Client: The site on this amidophosphoribosyltransferase mixes greasy aromatic side chains with charged ones, spread over loops and helices. How does a small binder cover the former while accommodating the latter?

The target sequence is: MFSHFFQFSCVHCKRTIHLGRNGLCSRCQKKVKTFPYCGRCGSPLQHYAMGCGHCLRNEPAWDRIVIIGHYLEPLSSLIHRFKFQKQFWLDRSLSRLLYLAVREARRTHGLPLPQAIIPVPLYHFRQWQRGYNQADLLANWLSRWCDVPNCHHVVKRIKHTHTQRGLTAKDRRYNLKNAFTVNTKKSFPYERVALVDDVITTGSTLAEIAKQLRKLGVKEIQVWGLARA

The starting minibinder, 82 residues long, is: SNLTKEEKAEIAISILAKLLGMSDEEFKEWLARVLAKLSPFQKEVLKNMMFNLVEVYIEEGEEGVDEDDVEAVRDYMENALQ

Predicted starting complex, target first:
């Protein structure tokens, strides 16, 4: 009997859901805790603003940030399962949450629609299979819903050789500074782009990518992330 | 919608069979053989791959369905029977 196999359920609470939804039931979606944050750097604030004291001390290399909410349940569990437990099918549910956050930022905070979406390859100490980048999975859904191209080939991770044994931690950090490259063999036609990443920590990788994109003539760089750690 | 579990399953089967280029009965027979071979985790992977196709078809029609995603389902099912 195939009715059990095709019984679709909420990815968090496992209750049955209707076809045509994002895999997360409305009850669990309402449990995702949002917060006001700095629209430039993502720092928590009492009210949304386009800058904060942290931005003045450490100006981000990007212009705008969008995040879903706090790294708390249910969002923290969903991200952990997606990122570390190979539950790649959570891409649609997580992308829907991020898409709704982008729509809210556009409606209430004047976020302009980017001309292109660019996934940031995820750094992992362990190899995961088949060449899928988890950020590219998110970017594909966002590209579809925003009707904006996914430029999945623009940012690539640089592989390192293991011929430099004995390097200090400081030397290894310097060598990892250039872990990504922006691959454009022709002119890059977009002036406004969104970088898609899963969990944003220090933002140093995003800052390096943003600097390279600005050298190509990009004028506005948005960051779209699931959560800020 | 107020569809029964069985009606929802038949809609999903009809959509998938059409996308895979076979009759509903051919698809059911193939899926039954595949499910008999898969682990619980592998069944969950296949279910979610198929769910994504069905959801896209419902939202955007056949034109919205990426042929690479259809081929991924076909490959997964074929590899399960090897």
């Amino acid at each position: 009997m195939f009715s059990h196999f095709f019984q679709f359920s909420c990815v968090h609470c496992k209750r049955t859901i209707h076809l045509g939804r994002n895999g997360l039931c409305s009850r669990c979606q309402k449990k995702v805790k949002t917060f006001p944050y700095c629209g430039r750097c993502g720092s928590p604030l009492q009210h949304y603003a386009m800058g904060c004291g942290h931005c003045l001390r450490n100006e981000p290399a990007w212009d705008r940030i969008v995040i879903i909410g706090h790294y708390l349940e249910p969002l923290s569990s969903l991200i952990h399962r997606f990122k570390f437990q190979k539950q790649f099918w959570l891409d649609r549910s997580l992308s829907r949450l991020l898409y709704l956050a982008v729509r809210e930022a556009r409606r209430t905070h004047g976020l302009p629609l980017p001309q292109a979406i660019i996934p940031v390859p995820l750094y992992h100490f362990r190899q995961w299979q088949r060449g899928y980048n988890q950020a590219d999975l998110l970017a594909n859904w966002l590209s579809r819903w925003c009707d904006v191209p996914n430029c999945h080939h623009v940012v690539k991770r640089i592989k390192h050789t293991h011929t430099q044994r004995g390097l200090t931690a400081k030397d290894r950090r310097y060598n990892l500074k250039n872990a990504f490259t922006v691959n454009t063999k022709k002119s890059f036609p977009y002036e406004r782009v969104a970088l898609v990443d899963d969990v944003i920590t220090t933002g140093s990788t995003l800052a390096e990518i943003a600097k390279q994109l600005r050298k190509l003539g990009v004028k506005e760089i948005q960051v779209w992330g699931l959560a800020r750690a | 919608s107020n569809l029964t579990k069985e009606e929802k399953a038949e809609i999903a089967i009809s959509i998938l069979a059409k996308l895979l280029g076979m009759s509903d009965e051919e698809f059911k027979e193939w899926l039954a053989r595949v499910l008999a071979k898969l682990s619980p985790f592998q069944k969950e992977v296949l279910k979610n791959m198929m769910f994504n196709l069905v959801e896209v078809y419902i939202e955007e029609g056949e034109e919205g369905v990426d042929e690479d995603d259809v081929e991924a389902v076909r490959d997964y099912m074929e590899n399960a029977l090897q």

Consultant: In the starting model, the binder's first two helices gather around target Phe2 and Phe6, while its third runs past Phe5, Trp89 and Trp141 and offers glutamates to Arg92 and Arg144. All structures and binding effects here are computed estimates that await experimental confirmation.

Client: What does E55Q do to the binder?

Consultant: It is predicted to be neutral. Binder Glu55, in helix 3, hydrogen-bonds to the backbone of target Gly20 and Arg21 and forms a salt bridge with Arg92. Glutamine keeps the shape without the charge, suggesting that the bridge is dispensable, although this variant's placement is uncertain. The parent sequence stays.

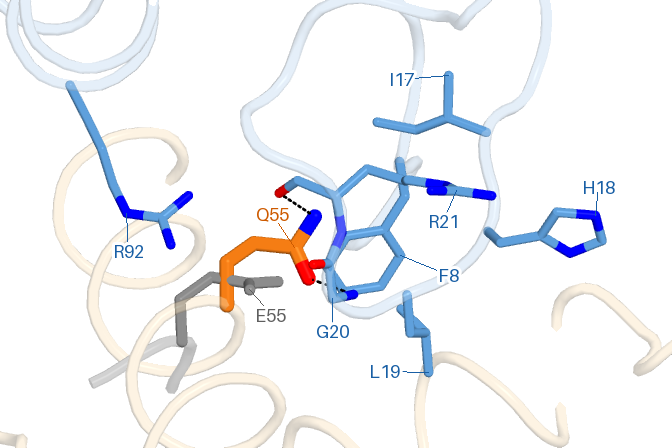
E55Q is shown near target Gly20, Arg21 and Arg92, with the old side chain gray, the new one orange and target residues blue. Only one of the repeated predictions is pictured each time, with dashes for its possible hydrogen bonds; only those that persist from model to model count as bonds in the text.

Client: How about K5R/E44L?

Consultant: The pair is predicted to be harmless, with no gain worth keeping. In helix 1, arginine rests against target Ser3, which lysine only grazes. In helix 3, leucine meets target Trp89 just as glutamate does, so a greasier contact brings no evident advantage.

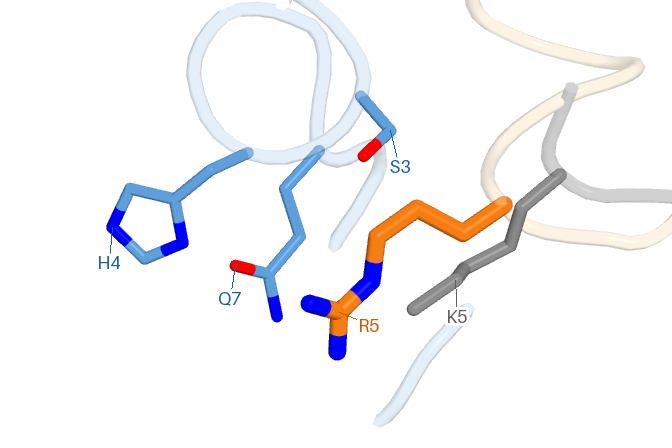
K5R is shown with target Ser3, His4 and Gln7.

Client: And A12G/E55M?

Consultant: The modelled interaction gets weaker. Binder Ala12 lies against target Phe6; glycine removes that methyl group and can loosen a helix. Methionine gives up the polar side chain of Glu55. The variant has no reliable pose, and neither mutation can be blamed individually.

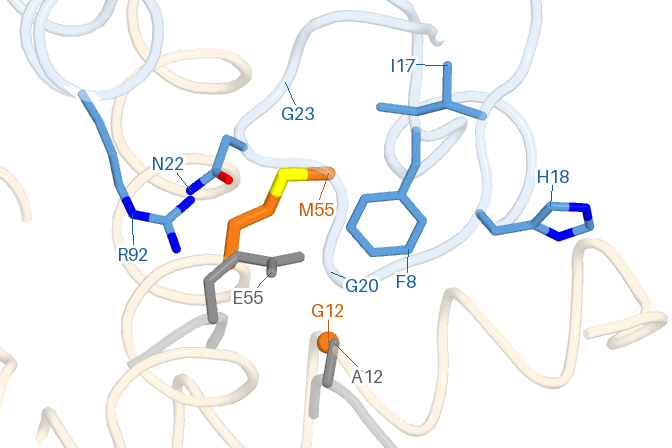
E55M and A12G are shown with target Phe8, Ile17, Gly20 and Arg92.

Client: What happens with L35I/E59D?

Consultant: This step is predicted to be deleterious. Binder Leu35, in helix 2, contacts target Phe2 and Phe5, while Glu59 pairs with Arg92. Isoleucine branches closer to the backbone and aspartate has less reach, so either might spoil the fit, but the new contacts are unresolved.

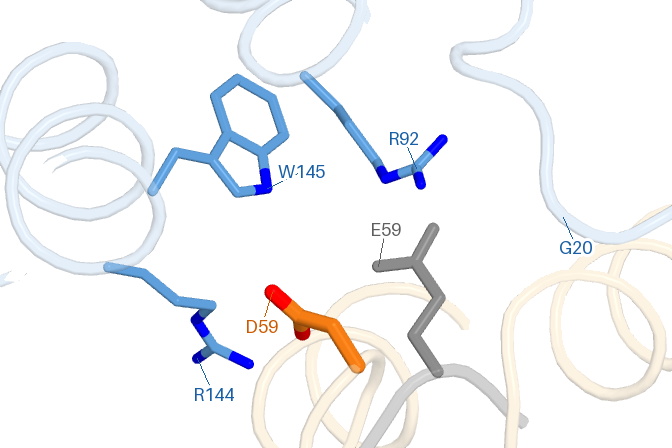
E59D, overlaid on the parent's pose, is shown with target Gly20, Arg92, Arg144 and Trp145.

Client: What about S1K/G64L?

Consultant: The modelled interaction is essentially unchanged, so the parent sequence stands. Both binder positions are in peripheral loops. Ser1 brushes target His18, whereas lysine finds no lasting partner, and residue 64 only skims Arg144 either way. Nearby, binder Glu60 gains a hydrogen bond to target Trp145, and Glu55 loses packing against Arg92.

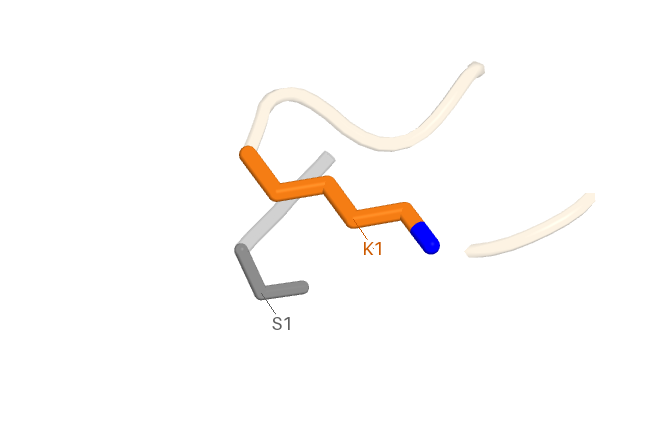
S1K is shown, with no target residue near enough to draw.

Client: Where does E44K/N48Q lead?

Consultant: It is predicted to be harmful. Both original residues lean on target Trp89 from helix 3. One mutation reverses a charge and the other lengthens an amide side chain, but without a dependable pose the cause remains open.

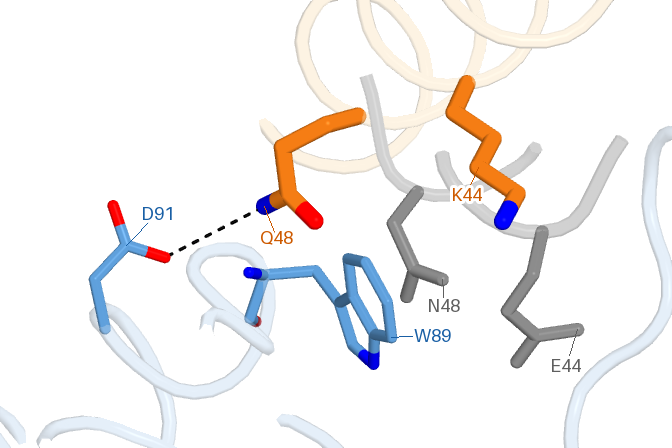
N48Q and E44K are shown with target Trp89 and Asp91.

Client: And E6N/E59Y?

Consultant: Here the modelled interaction gets weaker. Binder Glu6 hardly reaches target Ser3, whereas Glu59 has a salt bridge to Arg92 that tyrosine cannot make. Losing it is a plausible cost, though the mutations come together and the variant's position is uncertain.

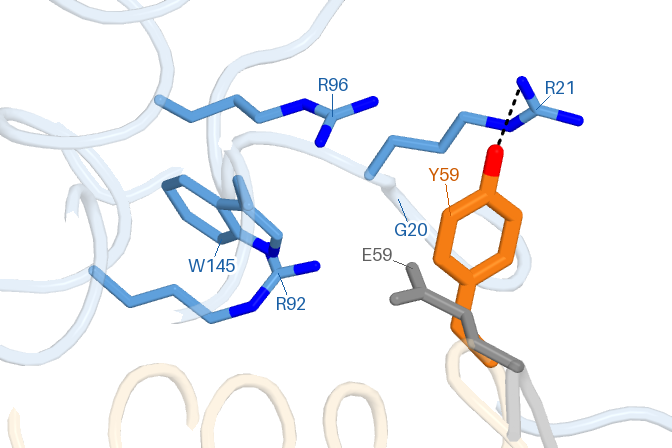
E59Y is shown with target Arg21, Arg92, Arg96 and Trp145.

Client: What does K47R/N52Y do?

Consultant: The modelled interaction gets much stronger, and this becomes the parent sequence. Binder Arg47 lies against target Phe5, as lysine does. Where Asn52 touches only target Trp141, tyrosine reaches Phe88, Trp89, Asp91 and Arg92, with a hydrogen bond to Asp91. A ring with a polar tip seems well suited to that mixed patch, though this step cannot apportion credit. Binder Met49 also gains contact with Trp89, and Glu44 leaves it for a salt bridge to target Lys14, while Glu59 loses its bridge to Arg92.

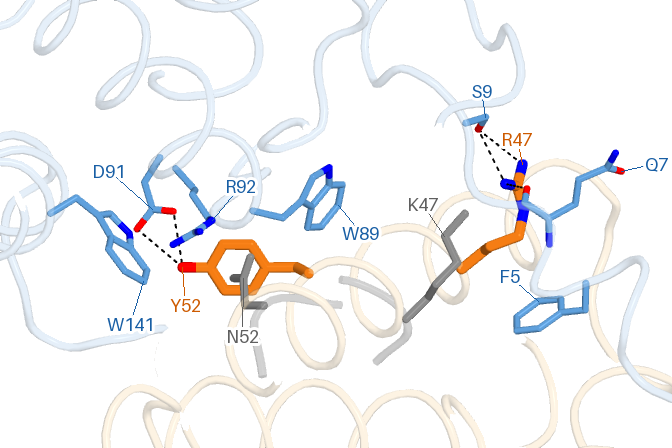
N52Y and K47R are shown with target Phe5, Trp89, Asp91 and Arg92.

Client: How does I13V/E55D compare with that parent?

Consultant: It is predicted to be deleterious. Binder Ile13 contacts target Phe2 and Phe6, but the smaller valine only grazes Phe6. Aspartate keeps backbone hydrogen bonds to target Arg21 and Asn22, loses the one to Gly20 and gains a salt bridge to Arg92. Binder Met49 and Tyr52 also slip off target Phe88, so lost packing may outweigh the new bridge.

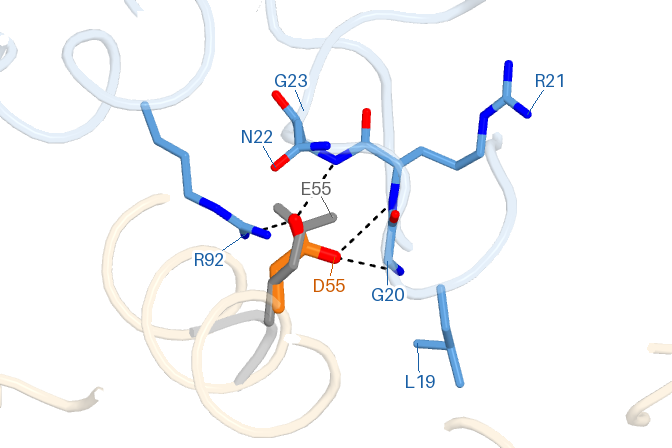
E55D is shown with target Gly20, Arg21, Asn22 and Arg92.

Client: What about R47K/Y52D?

Consultant: This pair is predicted to be very harmful, and no trustworthy pose emerges. Binder residue 47, beside target Phe5, reverts to lysine, and residue 52 loses its ring. Aspartate would also put a negative charge near target Asp91, which may add repulsion to the lost packing.

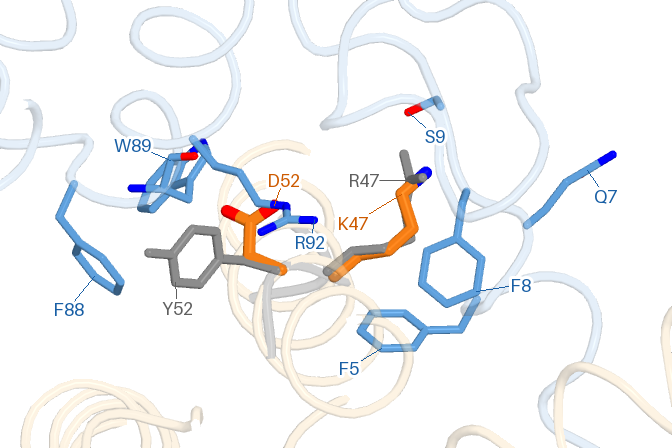
Y52D and R47K, overlaid on the parent's pose, are shown with target Phe5, Phe88, Trp89 and Arg92.

Client: And Y52L alone?

Consultant: The modelled interaction gets weaker. Leucine touches target Arg92 and Trp141, but gives up tyrosine's contacts with Phe88 and Trp89 and its hydrogen bond to Asp91. Binder Met49 loses Trp89 too. Hydrophobicity alone apparently falls short, and tyrosine's ring, hydroxyl or both seem to matter.

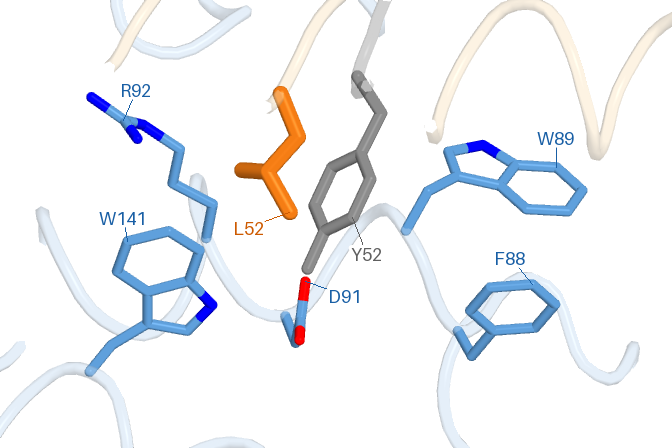
Y52L is shown with target Phe88, Trp89, Asp91, Arg92 and Trp141.

Client: What of R47K by itself?

Consultant: It is predicted to be harmful, so arginine contributes in this parent sequence. Both side chains lie against target Phe5, and that contact does not explain the difference. Arginine's flat guanidinium group may suit the ring better. Farther along helix 3, binder Glu60 loses its packing and backbone hydrogen bond with target Arg144.

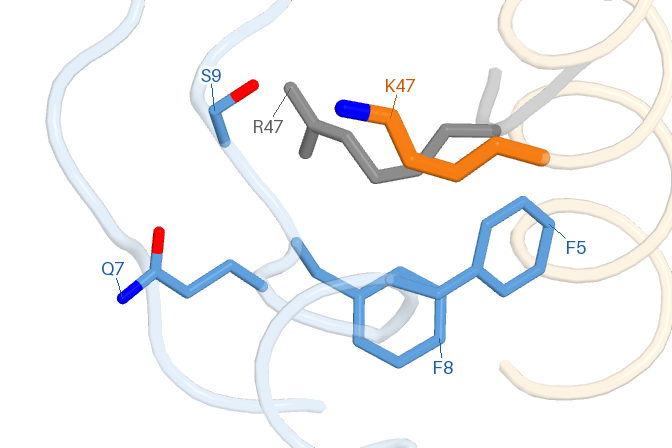
R47K is shown with target Phe5, Gln7 and Phe8.

Client: How does E60R/A72L fare?

Consultant: The prediction is that it is deleterious. Binder Glu60 bridges to target Arg92 and Arg144 and hydrogen-bonds to Trp145. Arginine forfeits those bonds and brings a positive charge close to Arg144. In helix 4, leucine extends the contact of binder Ala72 with target Phe88 to Trp128 and Arg130, apparently without making up for the charge reversal.

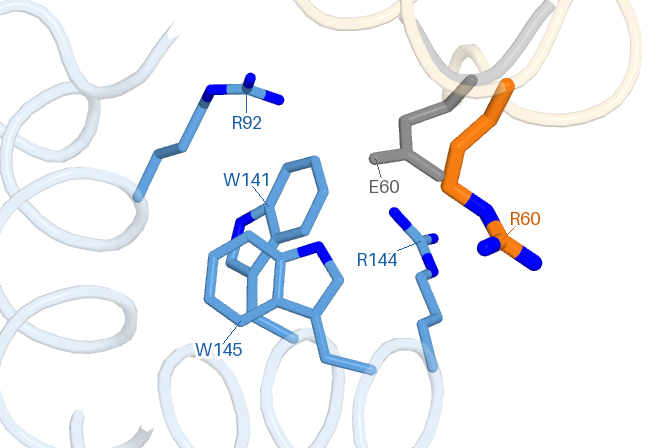
E60R is shown with target Arg92, Trp141, Arg144 and Trp145.

Client: And V56A/E60K?

Consultant: The modelled interaction gets far weaker. Alanine trims the binder side chain resting on target Trp141, while lysine puts a positive charge where Glu60 pairs with two target arginines. Both could hurt, but the variant cannot be placed reliably and their shares are unknown.

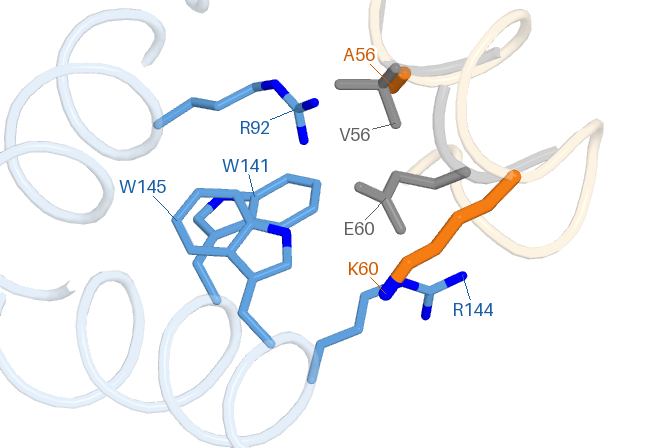
E60K and V56A, overlaid on the parent's pose, are shown with target Arg92, Trp141, Arg144 and Trp145.

Client: What happens with K28E/F51V?

Consultant: The pair is predicted to be beneficial and enters the parent sequence. Binder residue 28 touches target Phe2 with either charge. Valine keeps the contact of Phe51 with target Phe8 but loses Ile17 and Leu19. Helix 1 shifts its contacts, with binder Lys8 gaining Phe8 and Ile11 gaining Leu19, while Ala9 and Ile13 leave Phe6. The smaller side chain may let this loop settle differently, though neither mutation is isolated.

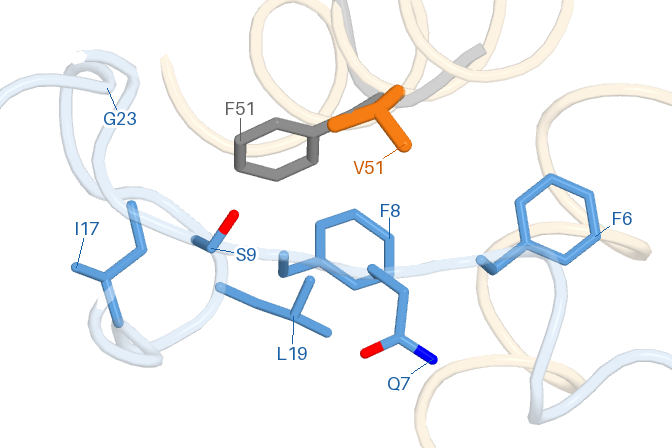
F51V is shown with target Phe8, Ile17 and Leu19.

Client: And E55M on this background?

Consultant: It is predicted to be helpful and is carried forward. In this parent, binder Glu55 touches only target Phe8, without its earlier hydrogen bonds. Methionine spreads across Phe8, Ile17, Leu19, Gly20 and Arg21, where a flexible nonpolar chain plausibly fills room left by Phe51. The earlier weakening with methionine came with Gly12 and Phe51 present, so context appears to matter.

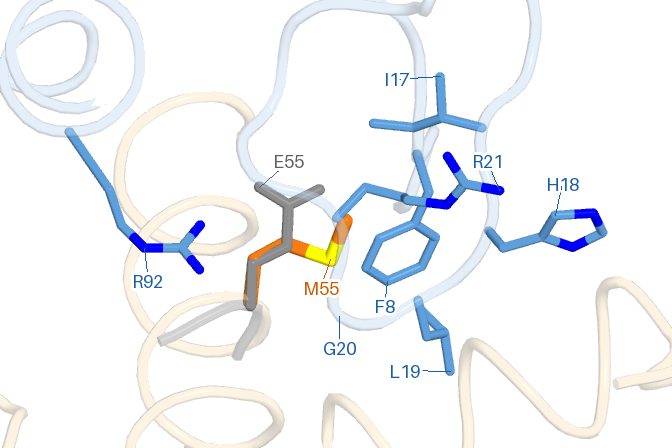
E55M is shown with target Phe8, Ile17, Leu19, Gly20 and Arg21.

Client: Which design comes out best overall?

Consultant: The one carrying K28E/K47R/F51V/N52Y/E55M. It is predicted to bind far better than the start, and its interface is modelled with confidence.

Its sequence is: SNLTKEEKAEIAISILAKLLGMSDEEFEEWLARVLAKLSPFQKEVLRNMMVYLVMVYIEEGEEGVDEDDVEAVRDYMENALQ

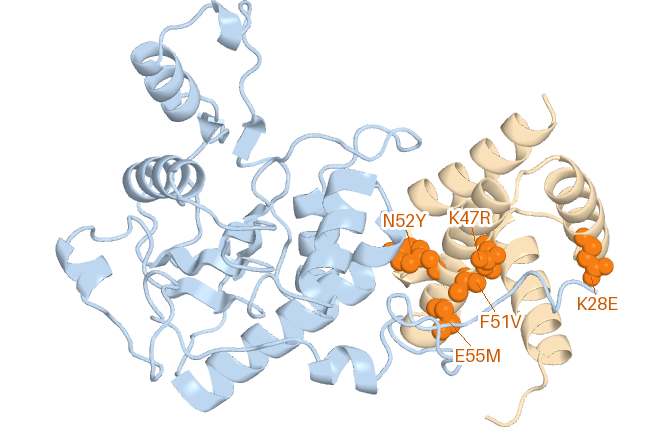
The whole final complex is shown with the target pale blue, the binder pale orange and side chains that differ from the start as orange spheres.

Client: So what does this target want from a binder?

Consultant: The predictions favor nonpolar cover for target Phe2, Phe5 and Phe6, supplied by binder Ala12, Ile13, Leu16, Leu31, Leu35, Leu46 and Met50. Along helix 3, they favor arginine at 47 beside target Phe5, tyrosine at 52 against Trp89 and Asp91, and methionine at 55, in the company of Val51, against Phe8, Ile17 and Leu19. They also support keeping binder Val56 on target Trp141, and Glu59 and Glu60 facing the target's arginines.

They argue against leucine or aspartate at binder position 52 and lysine at 47. On evidence from paired mutations only, they also discourage positive charge at 60, replacing Glu59, and shrinking the side chains at 12, 13 or 56.